User: Which surface of this Streptomyces DUF5133 domain-containing protein does the nanobody cover?

Target: MLRPHPTFLYNLLETHAELRDLQAREDSADVRRRLEDVSYTLCVSTGTRTPEAALAAAKALLAGVASQDDSLLAA

Starting nanobody: EVQLVESGGGVVQPGGSLRLSCAASGFTIGDYYMYWYRQAAGIERELIASIDIIDRTTYVKSVKGRFTISRDNSENTMYLQMNSLRAEDTGLYYCAKREIDYDADPYDLSGAKIYWGQGTLVTVSS

Backbone model:
């Protein structure tokens, strides 16, 4: 039920990275709010309390998935 | 500003080797799914290799065993080592990443745009 699908985690991690890097380039209230929302979703999805723990847990979950054809639908 | 700058292309003979570089700025390359595409004249761009956020790599059959994608996060740079080059490898090589539309749906990347570099030309001919 709360076990996130690998595609969901990949998408969420990349969205988090995009927003973090956007914040570094042009910080705004809207960017901060969206980054907070994605960070919260990461925490909920991984059962962690902080964004840092969520990122680490998400990557660990992905590393446990068998490495086959896992192209996240490039292009 | 986000930039991808490819380099390392050139003219080589069949059987030769080249290493392409993709220097990234404006984002942290190690946190993204990254891609290499190529485009031969008269053909649409084709995906040839990818590396995910935990450094797993995927290759199309035509290059597997000959090409190796890697990256150096301390240099914010991705590489494509191309060995045993053939005439059909001739083309313009692009590195790419997806640009997420966080206004749409942060959980659905099907509508993501592709951010491209300028490309670097590889010519394999005798």
């Amino acid at each position: 039920m709360l076990r996130p699908h690998p595609t969901f985690l990949y998408n969420l991690l990349e969205t988090h990275a995009e927003l973090r890097d956007l914040q570094a380039r042009e910080d705004s209230a809207d960017v901060r709010r969206r980054l907070e929302d994605v960070s919260y979703t990461l925490c909920v999805s991984t059962g962690t309390r902080t964004p840092e723990a969520a990122l680490a847990a998400a990557k660990a979950l992905l590393a446990g998935v068998a490495s086959q054809d896992d192209s996240l639908l490039a292009a | 500003e986000v930039q991808l700058v490819e380099s390392g292309g050139g003219v080589v003979q069949p059987g030769g080797s080249l290493r392409l570089s993709c220097a990234a700025s404006g984002f942290t390359i190690g946190d993204y799914y990254m891609y290499w595409y190529r485009q031969a004249a008269g053909i649409e761009r084709e995906l040839i290799a990818s590396i995910d956020i935990i450094d797993r790599t995927t290759y199309v059959k035509s290059v597997k065993g000959r090409f190796t994608i890697s990256r150096d996060n301390s240099e914010n740079t991705m590489y494509l080592q191309m060995n045993s080059l053939r005439a059909e490898d001739t083309g313009l090589y692009y590195c790419a990443k997806r640009e997420i539309d966080y206004d749409a749906d942060p959980y659905d990347l099907s509508g993501a745009k592709i951010y491209w570099g300028q490309g670097t030309l590889v010519t394999v001919s005798s």

Expert: It covers a largely helical surface, where the target's aromatic Phe8 and Tyr10 join acidic Glu14, Glu18 and Asp21 and basic Arg20 and Arg34. CDR2 also reaches target Leu62 and Ala63. Numbering is sequential along each chain, with no antibody scheme. All structures and outcomes here are computed predictions, untested by experiment.

User: What happens with leucine in place of both Ile53 in CDR2 and Arg98 in CDR3?

Expert: Predicted affinity decreases sharply. Originally, binder Ile53 rests against target Tyr10 and Leu13, and binder Arg98 forms a salt bridge with target Glu14. The variant cannot be placed reliably. Losing the charge pair is a plausible cause, but either substitution could be responsible.

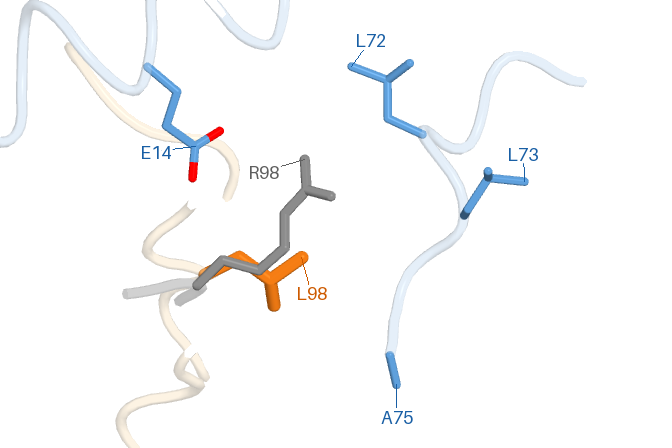
Leucine in place of Arg98, overlaid on the earlier pose, with the old side chain gray, the new one orange, and target Glu14, Leu72, Leu73 and Ala75 blue. Dashes in these pictures mark polar contacts in a single prediction; the discussion ignores those that don't recur across predictions.

User: And asparagine in place of Tyr32 in CDR1?

Expert: This is computed to be strongly unfavorable. The tyrosine lies across target Glu14, Ala17, Glu18 and Asp21, hydrogen bonding to Asp21 and the helix backbone. No dependable binding arrangement emerges for the variant, perhaps because asparagine is too short to span that patch.

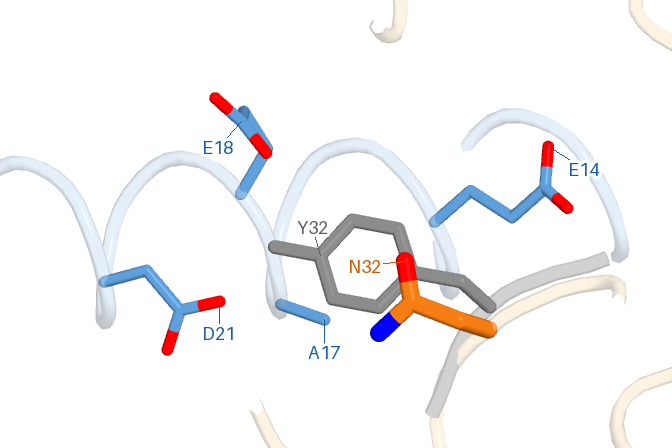
Asparagine in place of Tyr32, with target Glu14, Ala17, Glu18 and Asp21.

User: What about tryptophan in place of Tyr33 in CDR1, with tyrosine in place of Arg56 in CDR2?

Expert: A large decrease in predicted affinity follows. Binder Tyr33 normally meets target Tyr10, while binder Arg56 hydrogen bonds to the backbone of target Leu62, Ala63 and Val65. The new contacts are uncertain. Tyrosine probably cannot reproduce arginine's spread of hydrogen bond donors, though this pair isolates neither substitution.

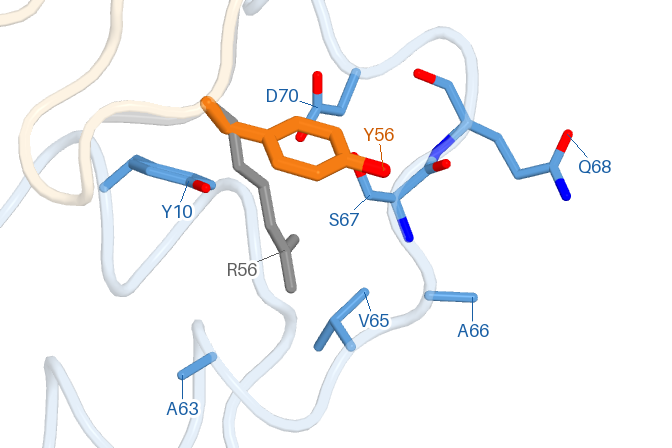
Tyrosine in place of Arg56, overlaid on the earlier pose, with target Ala63, Val65 and Ser67.

User: How does serine in place of Thr58 in CDR2 fare with leucine in place of Ile100 in CDR3?

Expert: Predicted affinity is essentially unchanged, so the starting sequence remains the working design. Either residue at binder position 58 only grazes the target's tail. Binder Leu100 keeps isoleucine's contact with target Glu18 but loses the one with Glu14, suggesting some tolerance in side chain shape.

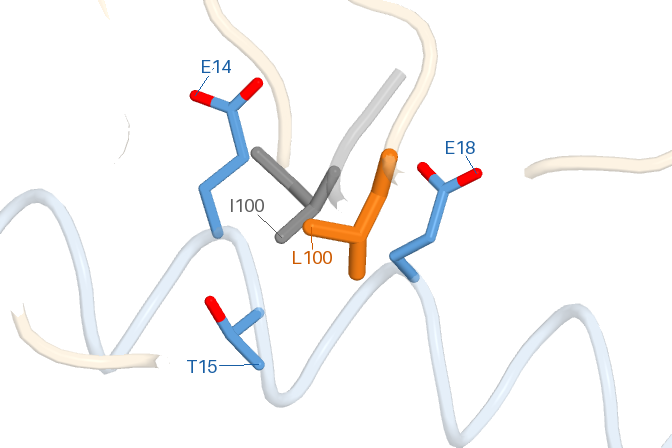
Leucine in place of Ile100, with target Glu14, Thr15 and Glu18.

User: What of glutamine in place of Tyr107 and asparagine in place of Asp108, both in CDR3?

Expert: The pair is computed to be unfavorable. Binder Tyr107 sits against target Phe8, Leu12 and Thr41 and hydrogen bonds with Thr41 and Asn11, whereas glutamine keeps only the Phe8 contact. Binder position 108 loses a faint touch on target Asn11, and backbone hydrogen bonds shift elsewhere. The missing aromatic ring seems the likelier cause.

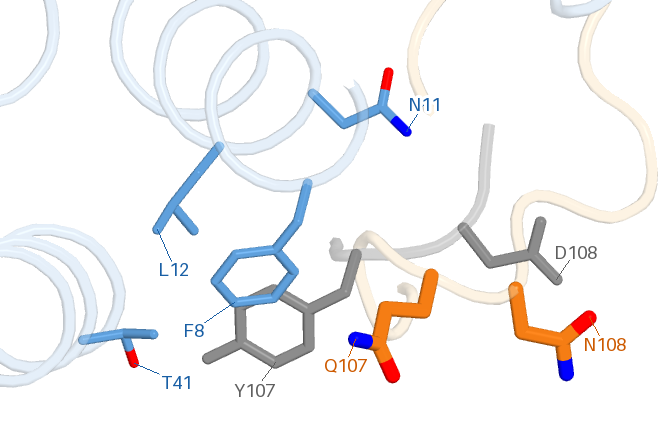
Glutamine in place of Tyr107 and asparagine in place of Asp108, with target Phe8, Asn11, Leu12 and Thr41.

User: And glycine in place of Lys97 in CDR3?

Expert: Predicted affinity decreases greatly. The lysine pairs with target Glu18, and without it the nanobody has no convincing placement. Glycine removes the positive charge and may also loosen the base of the loop.

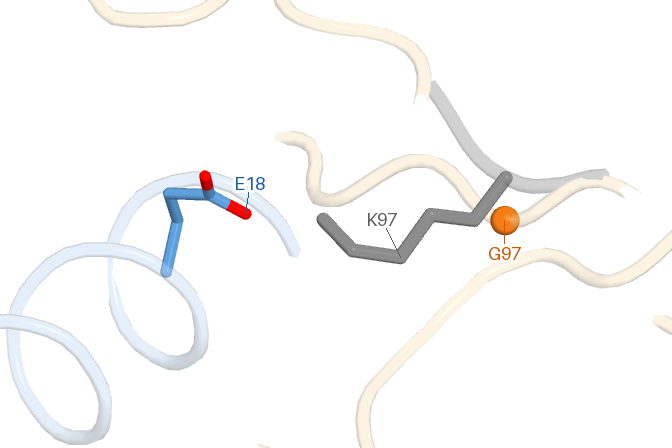
Glycine in place of Lys97, overlaid on the earlier pose, with target Glu18.

User: Suppose the binder has tryptophan in place of Tyr33 and valine in place of Ile53?

Expert: Predicted affinity increases, and both substitutions enter the working design. Both positions still contact target Tyr10, although valine no longer reaches target Leu13. A broader ring and a smaller aliphatic group may fit better around that tyrosine, but neither can be credited alone. The result also points toward binder Tyr56 as the problem in the earlier tryptophan variant.

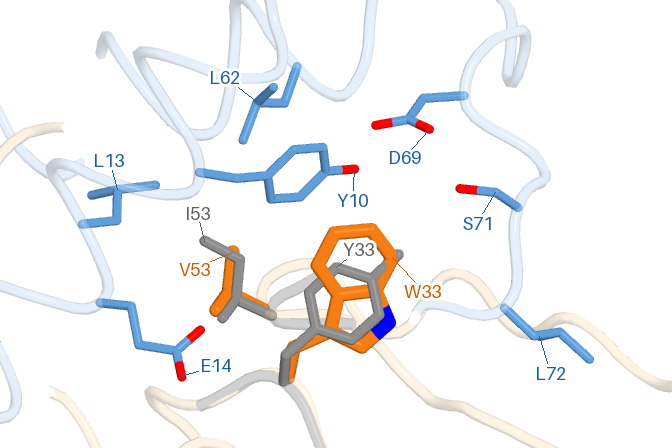
Tryptophan in place of Tyr33 and valine in place of Ile53, with target Tyr10, Leu13, Glu14 and Leu62.

User: What about isoleucine in place of Val53 in CDR2, plus leucine in place of Ile114 in CDR3?

Expert: This variant is computed to be unfavorable. Binder Ile53 adds contacts with target Leu13 and Leu62, while binder position 114 loses its marginal contact with target Ala75. Further contacts appear elsewhere, so the contacts do not readily explain the decline.

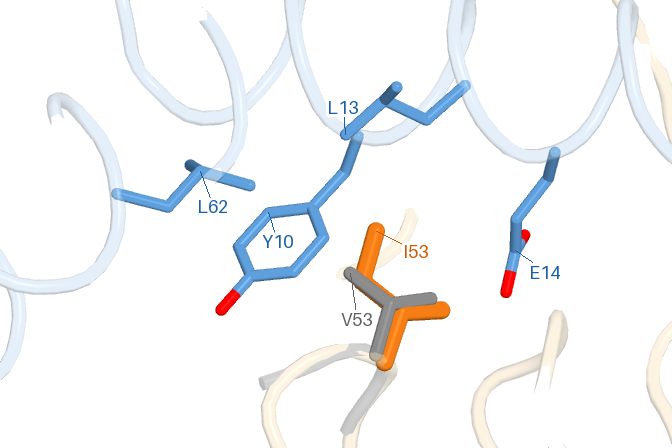
Isoleucine in place of Val53, with target Tyr10, Leu13, Glu14 and Leu62.

User: What does proline in place of Leu109 in CDR3 do?

Expert: It brings a steep decrease in predicted affinity. Leucine rests on target Asn11, whereas proline only brushes Thr7 and Asn11. Backbone hydrogen bonds from binder Tyr102 to target Arg34 and from binder Pro106 to target Thr15 also disappear, suggesting that proline's constrained backbone disturbs the loop.

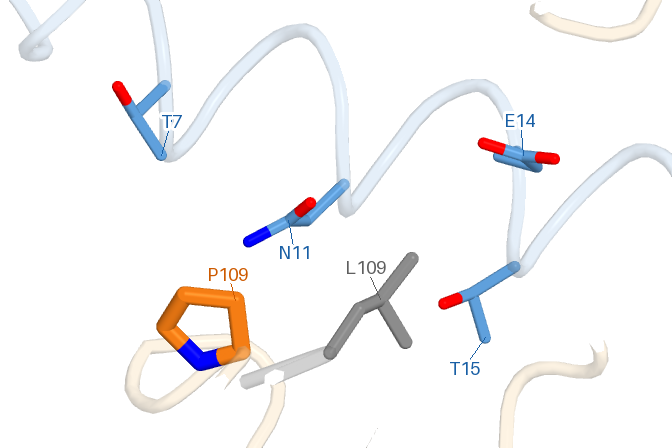
Proline in place of Leu109, with target Thr7, Asn11, Glu14 and Thr15.

User: And histidine in place of Tyr102 in CDR3?

Expert: Predicted affinity holds about level, and the working design keeps tyrosine. Histidine gives up target Leu19 but retains the contact with Leu22 and the backbone hydrogen bond to Arg34, which may be what matters here.

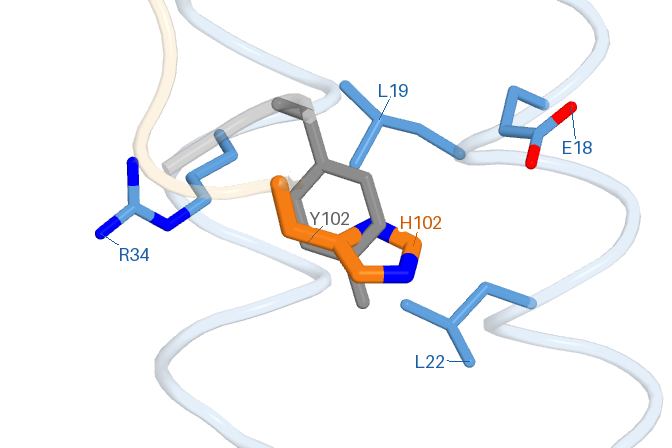
Histidine in place of Tyr102, with target Glu18, Leu19, Leu22 and Arg34.

User: How does the binder fare with glutamate in place of Trp33 and proline in place of Leu109?

Expert: The combination is computed to be highly unfavorable. The replaced residues contact target Tyr10 and Asn11, respectively, and the variant's position is unresolved. Glutamate may be ill suited near target Glu14, but proline alone already causes a large drop.

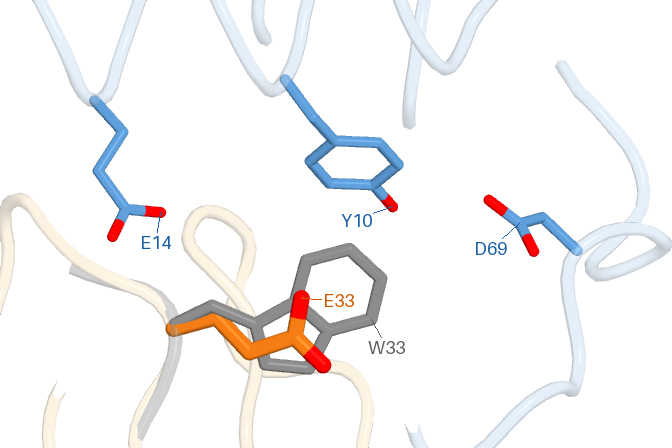
Glutamate in place of Trp33, overlaid on the earlier pose, with target Tyr10, Glu14 and Asp69.

User: What about methionine in place of Arg56 in CDR2?

Expert: Predicted affinity decreases markedly. Arginine hydrogen bonds to the backbone of target Leu62, Ala63 and Val65, around a helix end. The variant yields no trustworthy complex. Methionine is long but uncharged, and its side chain donates no hydrogen bonds, so length alone appears insufficient.

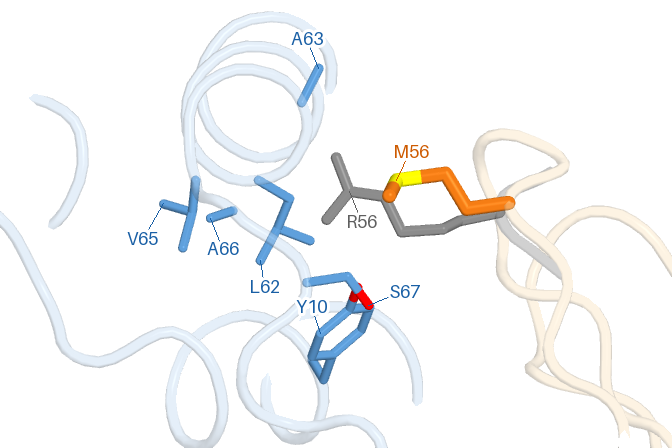
Methionine in place of Arg56, overlaid on the earlier pose, with target Leu62, Ala63, Val65 and Ser67.

User: And glutamate in place of Val53 in CDR2?

Expert: That is computed to be very unfavorable. Valine sits against target Tyr10, and with glutamate the binding geometry becomes uncertain. Burying a charge near target Tyr10, Leu13 and Leu62 is probably costly.

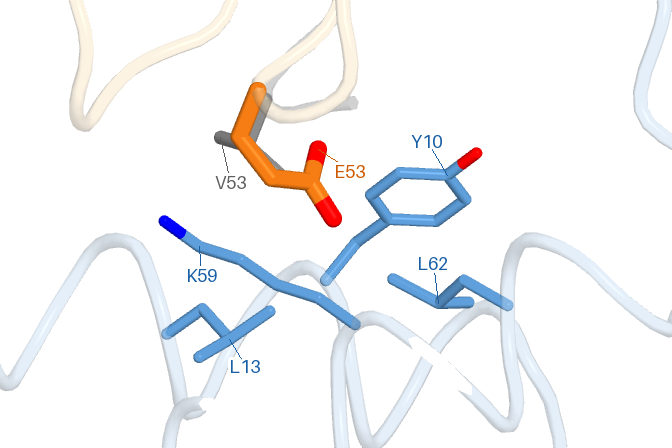
Glutamate in place of Val53, overlaid on the earlier pose, with target Tyr10, Leu13, Lys59 and Leu62.

User: What happens with methionine in place of Phe27 in CDR1?

Expert: The substitution is computed to be favorable and joins Trp33 and Val53 in the working design. Phenylalanine lies against target Asp21, which methionine hardly reaches. Binder Ile100 loses contact with target Glu14, and binder Asp103 is no longer close to the like-charged target Asp30. That repulsion also vanishes in poorer variants, so the contacts leave the gain unexplained.

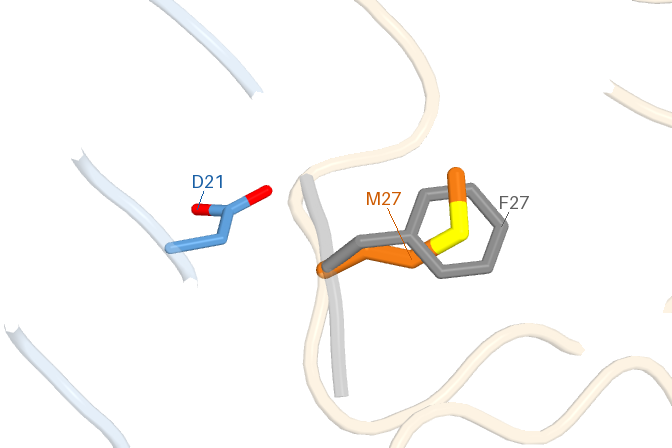
Methionine in place of Phe27, with target Asp21.

User: In this working design, what does proline in place of Leu109 do?

Expert: Predicted affinity decreases, so leucine stays. Proline keeps leucine's contact with target Asn11 and adds Thr7, but binder Tyr107 loses its backbone hydrogen bond to target Asn11. Again, proline seems to cost hydrogen bonding elsewhere in the loop.

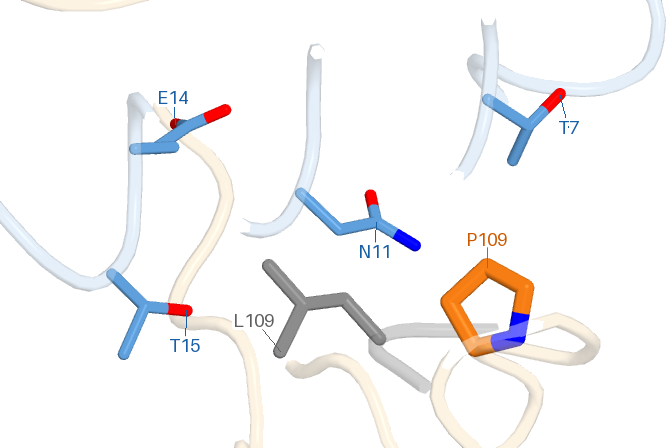
Proline in place of Leu109, with target Thr7, Asn11, Glu14 and Thr15.

User: And phenylalanine in place of Met27 with tyrosine in place of Trp33, both in CDR1?

Expert: There is a large decrease in predicted affinity. Binder Phe27 regains its packing against target Asp21, and binder Tyr33 touches target Leu72 as well as Tyr10. However, binder Arg98 loses a hydrogen bond to target Asn11 and its packing against Glu14. Binder Val53 is still present, so it seems insufficient alone to explain the earlier gains.

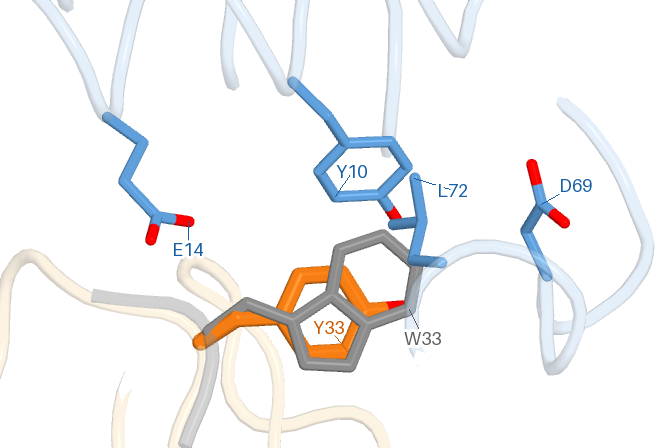
Tyrosine in place of Trp33, with target Tyr10, Glu14, Asp69 and Leu72.

User: Which design is best overall?

Expert: It is the nanobody with methionine in place of Phe27, tryptophan in place of Tyr33 and valine in place of Ile53. Its predicted affinity is far above that of the start, with moderate confidence in the modelled interface.

Final nanobody: EVQLVESGGGVVQPGGSLRLSCAASGMTIGDYWMYWYRQAAGIERELIASIDVIDRTTYVKSVKGRFTISRDNSENTMYLQMNSLRAEDTGLYYCAKREIDYDADPYDLSGAKIYWGQGTLVTVSS

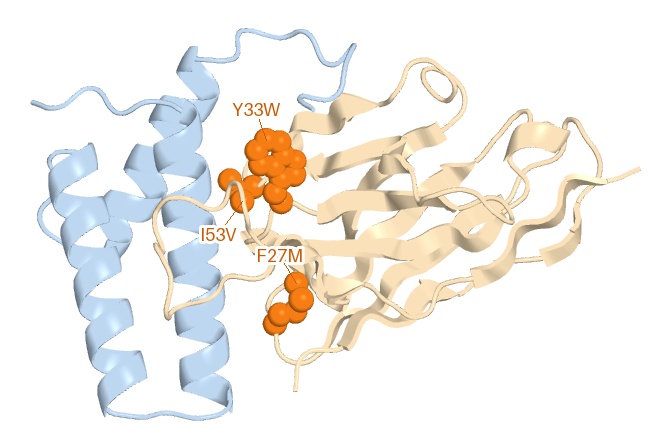
The whole final complex, with the target pale blue, the binder pale orange and side chains that differ from the start as orange spheres.

User: What does this target want from a binder?

Expert: The predictions favor positive side chains at binder positions 97 and 98, facing target Glu18 and Glu14, although only Lys97 is tested alone. They also favor binder Arg56 for hydrogen bonding to the target backbone at Leu62 and Ala63. Binder Tyr32, and probably Tyr107, supply a useful combination of broad packing and hydrogen bonds.

Around target Tyr10, the preferred pairing is binder Trp33 with the small, nonpolar Val53. Methionine is favored over phenylalanine at binder position 27 despite little direct contact, while binder positions 58, 100 and 102 tolerate the similar side chains tried.

The predictions argue against removing the binder's charged anchors, shrinking its Tyr32, or giving it glutamate at position 53 or proline at 109. Added contacts alone do not ensure higher predicted affinity.